Designing a helical minibinder for a FliJ family protein

The binder covers a largely helical surface on a flagellar FliJ family protein from Massilia. This surface includes two helical stretches and the loop between them, with aromatic and aliphatic side chains set among polar and charged ones.

Target sequence: MSKRFRYALQPVLLSRTWALDALKLELGERNASLGELQEQRAALGQESAAVNQAWQRQAEVPGNFNVDGFATVIAYLGQLAELARRKDEEIALAAQERDALIDRIVAEQRGVEAVEEHRDKMFAEFRKEENSAQFKAADDHWSTLHVRDHEHGADKHEQQF

Starting binder, 94 residues forming two helices: SRRSRRRRRRRRRRRRRRRRRAFRAFMAAARKAFGRFNARINSLIAQIKEAKASGGSPEELERLERKLEKAVAKFRAAEQFYLSTIQREIQSAQ

This is the structural model for those sequences.
């Protein structure tokens, strides 16, 4: 009675699609976290430039030189350089993890596409069988005078590849 | 290939370690250099102060003041060199 197509692996397709959606949400979170690290790295560069410029302006005042003050500035810039180096390592690790997640998403997407292709194939076979049943119903009406019953469906079903 | 990516990752780690070590050595050298600048400039200032207090000759005061001017000029040149080098290191994310 129903002419509706029912795909036997629909639960598998749903499950894999939900897993893919979860990975895409995780990717969004990782991209946001990477953006925050990059902003912190940029702030270290901006602070370093600001300190450098402030010292140069002070050094332009005639008779104003302070060797101890410069030692303090150098030590601070060294600390900023170490913080920047550590931040670059954090960024590199986060980018590597994000790239690995992208590879997982691509692989899972190919898996979803494979199941969808199988569904499309099964739907095409369903449509072909539905069309053949309609043709047989019309043909059986005509061939009530010529019985051909014996040859039709069972062998065809069994080994069509 | 995975083997090629692993080798490139090892090379990048080795380069970063060498660069960090070189920068730390540069910072240690900078601290020593500016310690020497500080000692020399303060010594010259003290010598000028002593010469003024003891009534030293105008020729001696002029000589000491020229030495101080040269020491300050060297300090200013070193300032520019170390500041630009450190800034380049911080900004060189490459």
């Amino acid at each position: 009675m129903s002419k509706r197509f029912r795909y036997a692996l629909q639960p598998v397709l749903l499950s894999r699609t939900w897993a893919l959606d979860a990975l895409k949400l995780e990717l969004g979170e990782r991209n946001a976290s990477l953006g925050e690290l990059q902003e912190q790295r940029a702030a270290l560069g901006q602070e370093s430039a600001a300190v450098n410029q402030a010292w140069q302006r002070q050094a332009e005042v005639p008779g104003n030189f302070n060797v101890d003050g410069f030692a303090t500035v150098i030590a601070y810039l060294g600390q900023l350089a170490e913080l920047a180096r550590r931040k670059d390592e954090e960024i590199a690790l986060a980018a590597q993890e994000r790239d690995a997640l992208i590879d997982r998403i691509v692989a899972e997407q190919r898996g979803v596409e494979a199941v969808e292709e199988h569904r499309d194939k099964m739907f095409a076979e369903f449509r072909k069988e539905e069309n053949s049943a309609q043709f047989k119903a019309a043909d059986d009406h005509w061939s009530t005078l010529h019985v051909r019953d014996h040859e039709h469906g069972a062998d065809k079903h069994e080994q069509q590849f | 290939s995975r083997r090629s990516r692993r080798r490139r990752r090892r090379r990048r780690r080795r380069r970063r370690r060498r660069r960090r070590r070189a920068f730390r050595a540069f910072m240690a050298a900078a601290r020593k250099a500016f310690g020497r600048f500080n000692a020399r400039i303060n010594s010259l200032i003290a010598q000028i102060k002593e010469a003024k207090a003891s009534g030293g000759s105008p020729e001696e005061l002029e000589r000491l003041e020229r030495k101080l001017e040269k020491a300050v000029a060297k300090f200013r040149a070193a300032e520019q060199f170390y500041l630009s080098t450190i800034q380049r290191e911080i900004q060189s994310a490459q």

All structures, and every gain, loss or neutral effect described here, are computed estimates rather than measurements. Substitutions are always in the binder, and target residues are marked as such. Each mutant is compared with the parent sequence, meaning the best design so far.

Mutant 1. What do F23K, R24Y and F34Q do together in the first helix? Result: no appreciable predicted change, so the parent sequence stays. F34 rests against target F70, while Q34 reaches target V67, F70 and A71 and hydrogen bonds to the backbone of the last two. K23 gives up the packing of F23 on target A81, and Y24 finds no steady partner. These effects may offset one another.

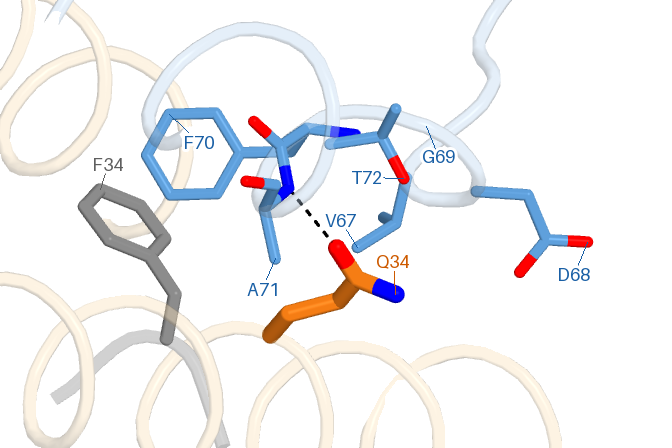
F34Q near target V67, F70 and A71, with the old side chain gray, the new one orange and target residues blue. In every panel, a dashed line is a polar contact in that particular model; the discussion ignores those that don't recur across predictions.

Mutant 2. How does the binder respond to R9Q, V72T and E79Q? Result: a predicted loss. In the second helix, Q79 still lies against target W55 and F70 but lacks the hydrogen bond from E79 to W55, plausibly because an amide is a weaker acceptor than a carboxylate. T72 still touches target F65, although binder R76 loses its contacts with that loop. Position 9 has no steady contact either way.

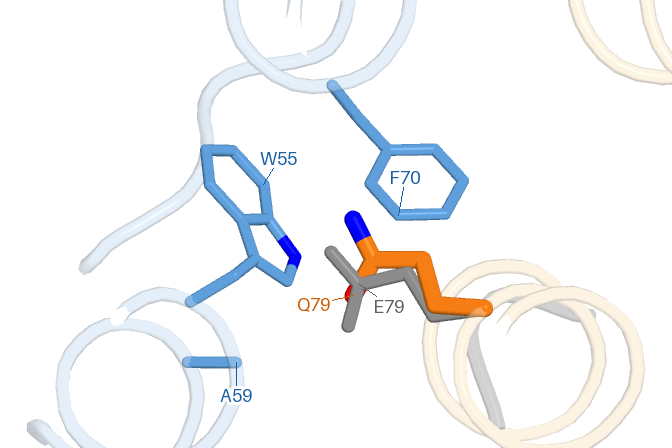
E79Q beside target W55, A59 and F70.

Mutant 3. What follows from F34R with I86V? Result: a large predicted loss, with no reliable binding arrangement. In the parent sequence, F34 covers target F70 and I86 meets target L77. Arginine may bring charge too close to a nonpolar patch, and valine may fall short of L77, but their effects cannot be separated.

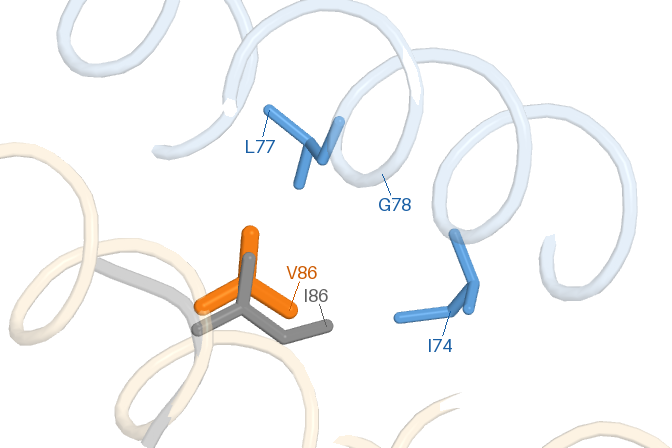
I86V with target I74, L77 and G78.

Mutant 4. What is the effect of R76K and Q80R in the second helix? Result: a predicted gain, and this becomes the parent sequence. R76 hydrogen bonds to the backbone of target N64; K76 bonds to the backbones of both A59 and N64 while still touching target F65. Q80 only grazes target Q56, and R80 has no steady contact. Lysine's fit among backbone carbonyls is a plausible explanation, though neither substitution is tested alone.

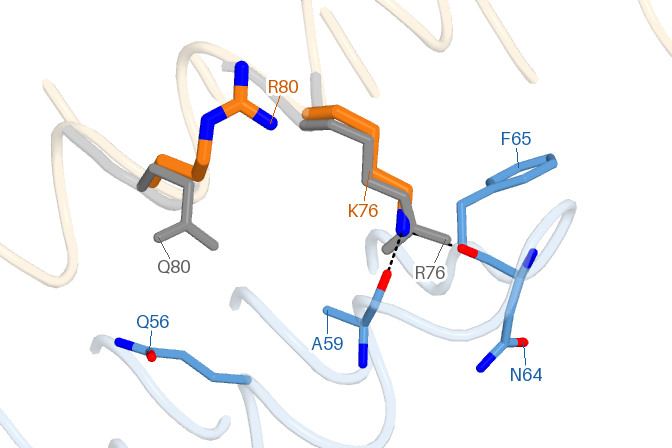
R76K and Q80R near target Q56, A59, N64 and F65.

Mutant 5. How do L83Y and Q94E fare? Result: the predicted loss is large, and the model cannot place the binder with confidence. L83 nestles against target N52, W55 and F70, with a backbone hydrogen bond to N52, and tyrosine may fit this space poorly. The terminal Q94 only brushes target D88, where glutamate could add repulsion.

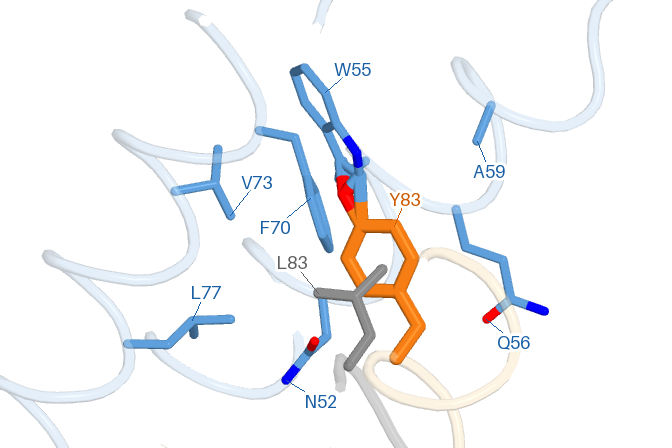
L83Y among target N52, W55, F70 and L77.

Mutant 6. What happens with R20W, I86L and I90F? Result: a large predicted loss. W20 still lies against target R85, now without a like charge. L86 keeps target L77 but loses the contact I86 makes with target I74. F90 retains packing on target S48, L80 and A81 and adds G45, but the backbone hydrogen bond to target R41 disappears. Altered fit along the second helix may outweigh any relief of repulsion.

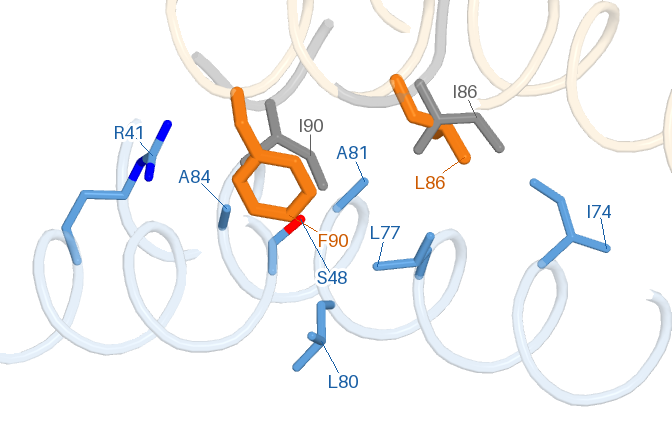
I90F and I86L near target R41, S48, I74, L77, L80 and A81.

Mutant 7. Where does pairing F23V with E79D lead? Result: to a large predicted loss and no dependable model of the complex. Both substitutions shorten an interface side chain. F23 ordinarily touches target A81, while E79 bonds to target W55 and packs against W55 and F70. Aspartate keeps the charge but may lack the reach.

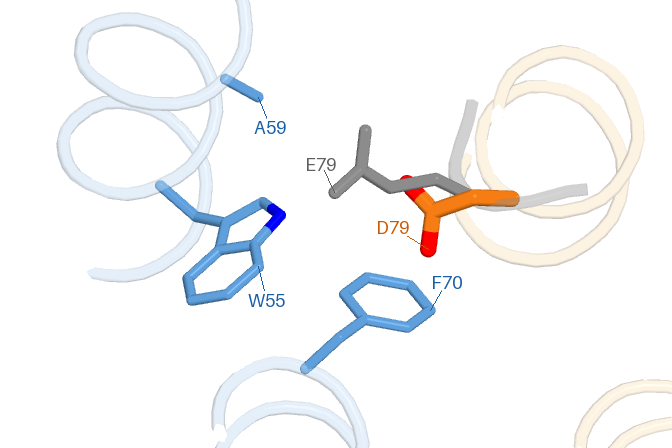
E79D overlaid on the parent complex, with target W55, A59 and F70.

Mutant 8. What comes of I41V, K76Y and Q87N? Result: the prediction is a large loss. V41 still touches target F65, and N87 keeps the hydrogen bond to target S48. Y76 lies against target A59 and F65 but forms neither of lysine's backbone hydrogen bonds, which may be the main cost. Binder N38 also loses its bond to target D68, and binder I86 its contact with target I74.

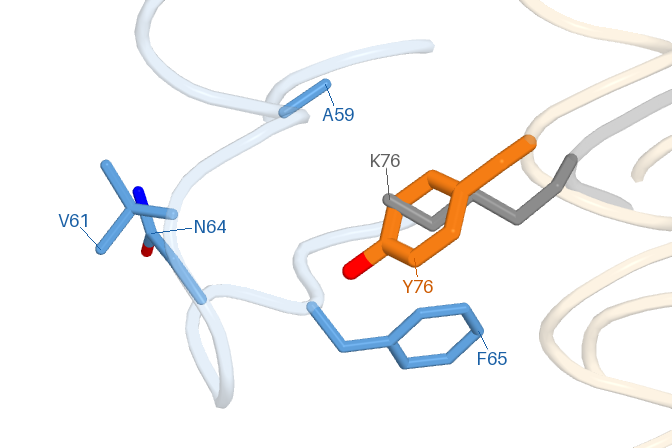
K76Y beside target A59, V61, N64 and F65.

Mutant 9. How does the combination F23Y, R24K and L83G compare? Result: a large predicted loss, with the binder sitting differently on the target. G83 only skims target F70, Y23 no longer meets target A81, and K24 lacks the salt bridge from R24 to target E82. Glycine removes leucine's packing surface and tends to destabilize helices, either of which could contribute.

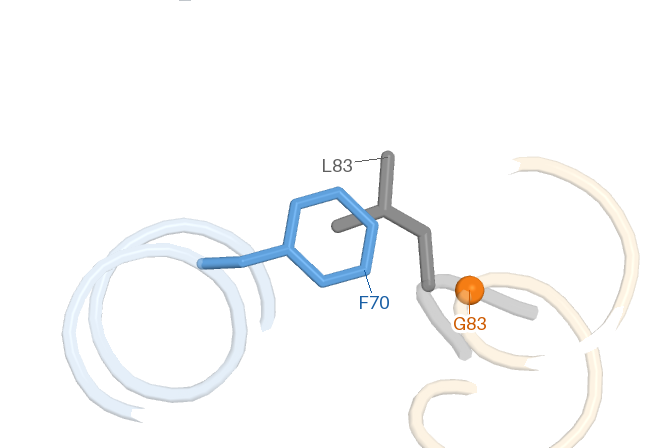
L83G near target F70, with the parent binder overlaid on the mutant complex.

Mutant 10. What do V72I, E79V and L83Y do to the second helix's interface? Result: a large loss is predicted, with no trustworthy placement. In the parent sequence, V72 touches target F65, while E79 and L83 both cover target W55 and F70. Valine's side chain cannot accept a hydrogen bond from W55, and tyrosine may again sit poorly at 83.

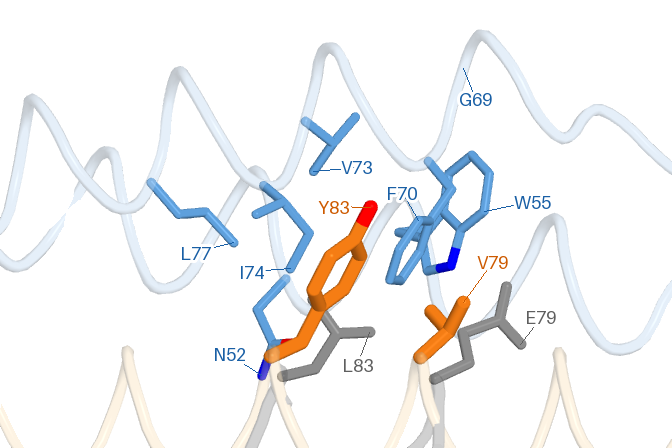
L83Y and E79V near target N52, W55, F70 and L77.

Mutant 11. What is the outcome of F37K, F75L and E79D? Result: a large predicted loss, leaving the binding arrangement uncertain. F37 only grazes target V67, but F75 spans target F65, V67 and F70, a nonpolar cluster that leucine may cover less fully. E79D also appears in mutant 7, so the loss cannot be assigned to position 75.

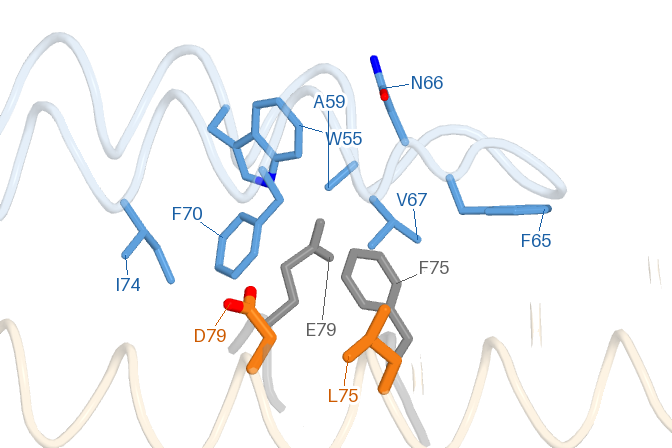
E79D and F75L overlaid on the parent complex, with target W55, F65, V67 and F70.

Mutant 12. How does the design behave with R24K, F75M and E79R? Result: no convincing complex emerges, and the predicted loss is large. Arginine cannot replace E79 as an acceptor for target W55. Flexible methionine may be a poor substitute for the F75 ring against target F65 and F70, and R24K alters the partner of target E82.

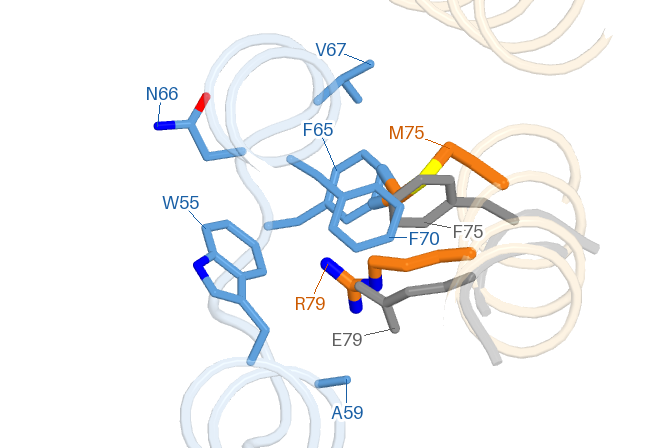
E79R and F75M near target W55, F65, V67 and F70.

Mutant 13. What about L83N together with I90F? Result: a large predicted loss, without a reliable placement. Asparagine is close to leucine in size but polar, which may not suit the rings of target W55 and F70. Phenylalanine, as in mutant 6, adds bulk where I90 fits against target S48, L80 and A81.

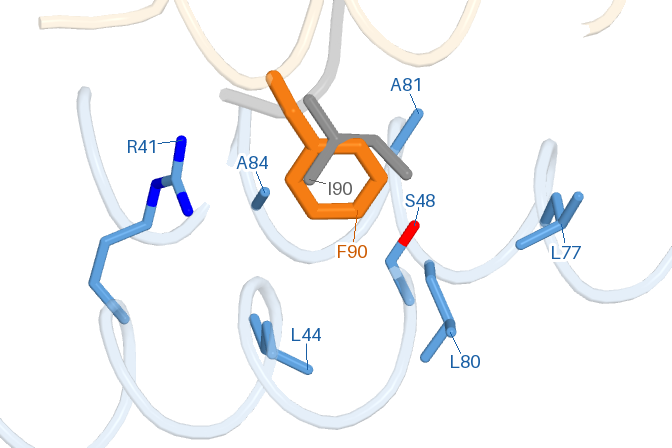
I90F among target R41, S48, L80 and A81.

Mutant 14. What do R9Y, F34I and N38R bring to the first helix? Result: a predicted gain, making this the parent sequence. Y9 rests against target Q96, where R9 has no steady contact. I34 extends the packing from target F70 alone to A71 and I74. R38 replaces a hydrogen bond to target D68 with a salt bridge, though the contact of N38 with target V67 goes. Any of the three could contribute.

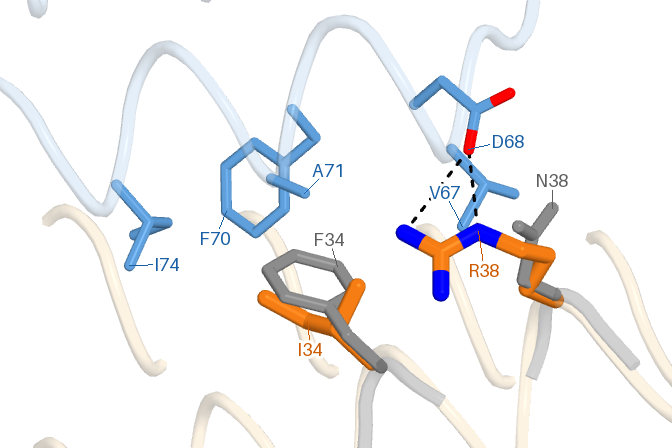
F34I and N38R beside target V67, D68, F70, A71 and I74.

Mutant 15. How do Y9F and R24V affect binding? Result: the prediction is essentially neutral, and the parent sequence is kept. F9 still meets target Q96, suggesting that the hydroxyl is dispensable. V24 loses both the salt bridge to target E82 and the like-charge encounter with target R85. Binder R20 now pairs with E82, perhaps compensating.

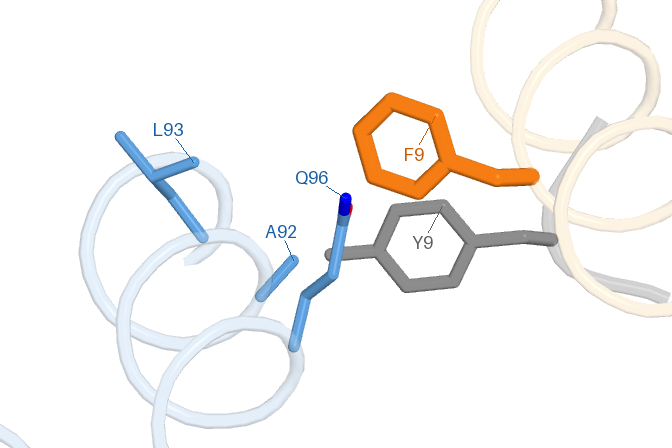
Y9F near target A92, L93 and Q96.

Mutant 16. What results from M27F, E79F and L83F? Result: a large predicted loss. F27 keeps target I74 and adds G78. F79 spreads onto target V73 and I74 but cannot hydrogen bond to target W55. F83 reaches target V51, V73 and L77 while losing target F70 and the backbone bond to target N52. Binder I34 also leaves F70. Broader nonpolar contact apparently does not replace the original fit.

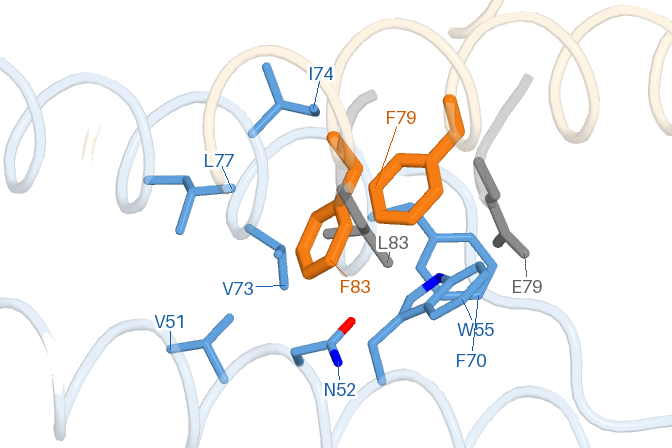
L83F and E79F among target V51, N52, W55, F70, V73, I74 and L77.

The best design is mutant 14, which carries R76K and Q80R along with R9Y, F34I and N38R. It shows a large predicted gain over the start, and its interface is modelled with confidence.

Final binder: SRRSRRRRYRRRRRRRRRRRRAFRAFMAAARKAIGRFRARINSLIAQIKEAKASGGSPEELERLERKLEKAVAKFKAAERFYLSTIQREIQSAQ

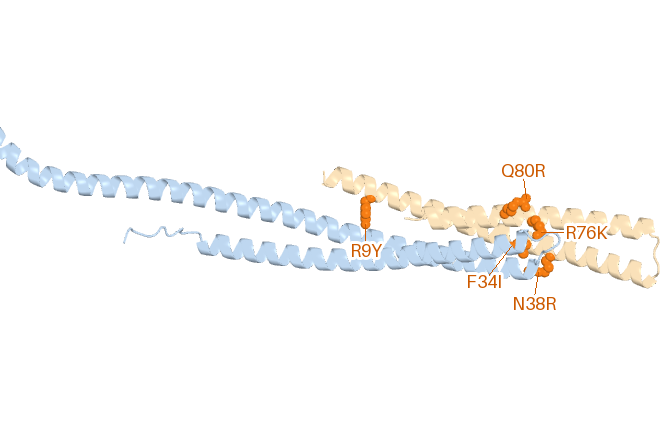
The final complex, with the target pale blue, the binder pale orange and side chains that differ from the start as orange spheres.

The predictions favor a binder that fits closely around target W55, F65 and F70. At the center, they favor glutamate at binder position 79, accepting a hydrogen bond from W55, and leucine at 83. Every mutant that replaces either shows a predicted loss, although each carries other substitutions too. Binder F75, I41 and V72 cover the target's F65 region, while I86 and I90 continue the nonpolar packing toward target L77 and A81.

Around this core, the favored side chains are lysine at binder position 76 for the target's backbone carbonyls, arginine at 38 for target D68, isoleucine at 34 for target F70, A71 and I74, and an aromatic ring at 9 for target Q96. Position 24 appears more tolerant. The predictions argue against shortening, neutralizing or reversing the charge of E79, making position 83 tiny or polar, and placing aromatic rings at 76, 79, 83 or 90.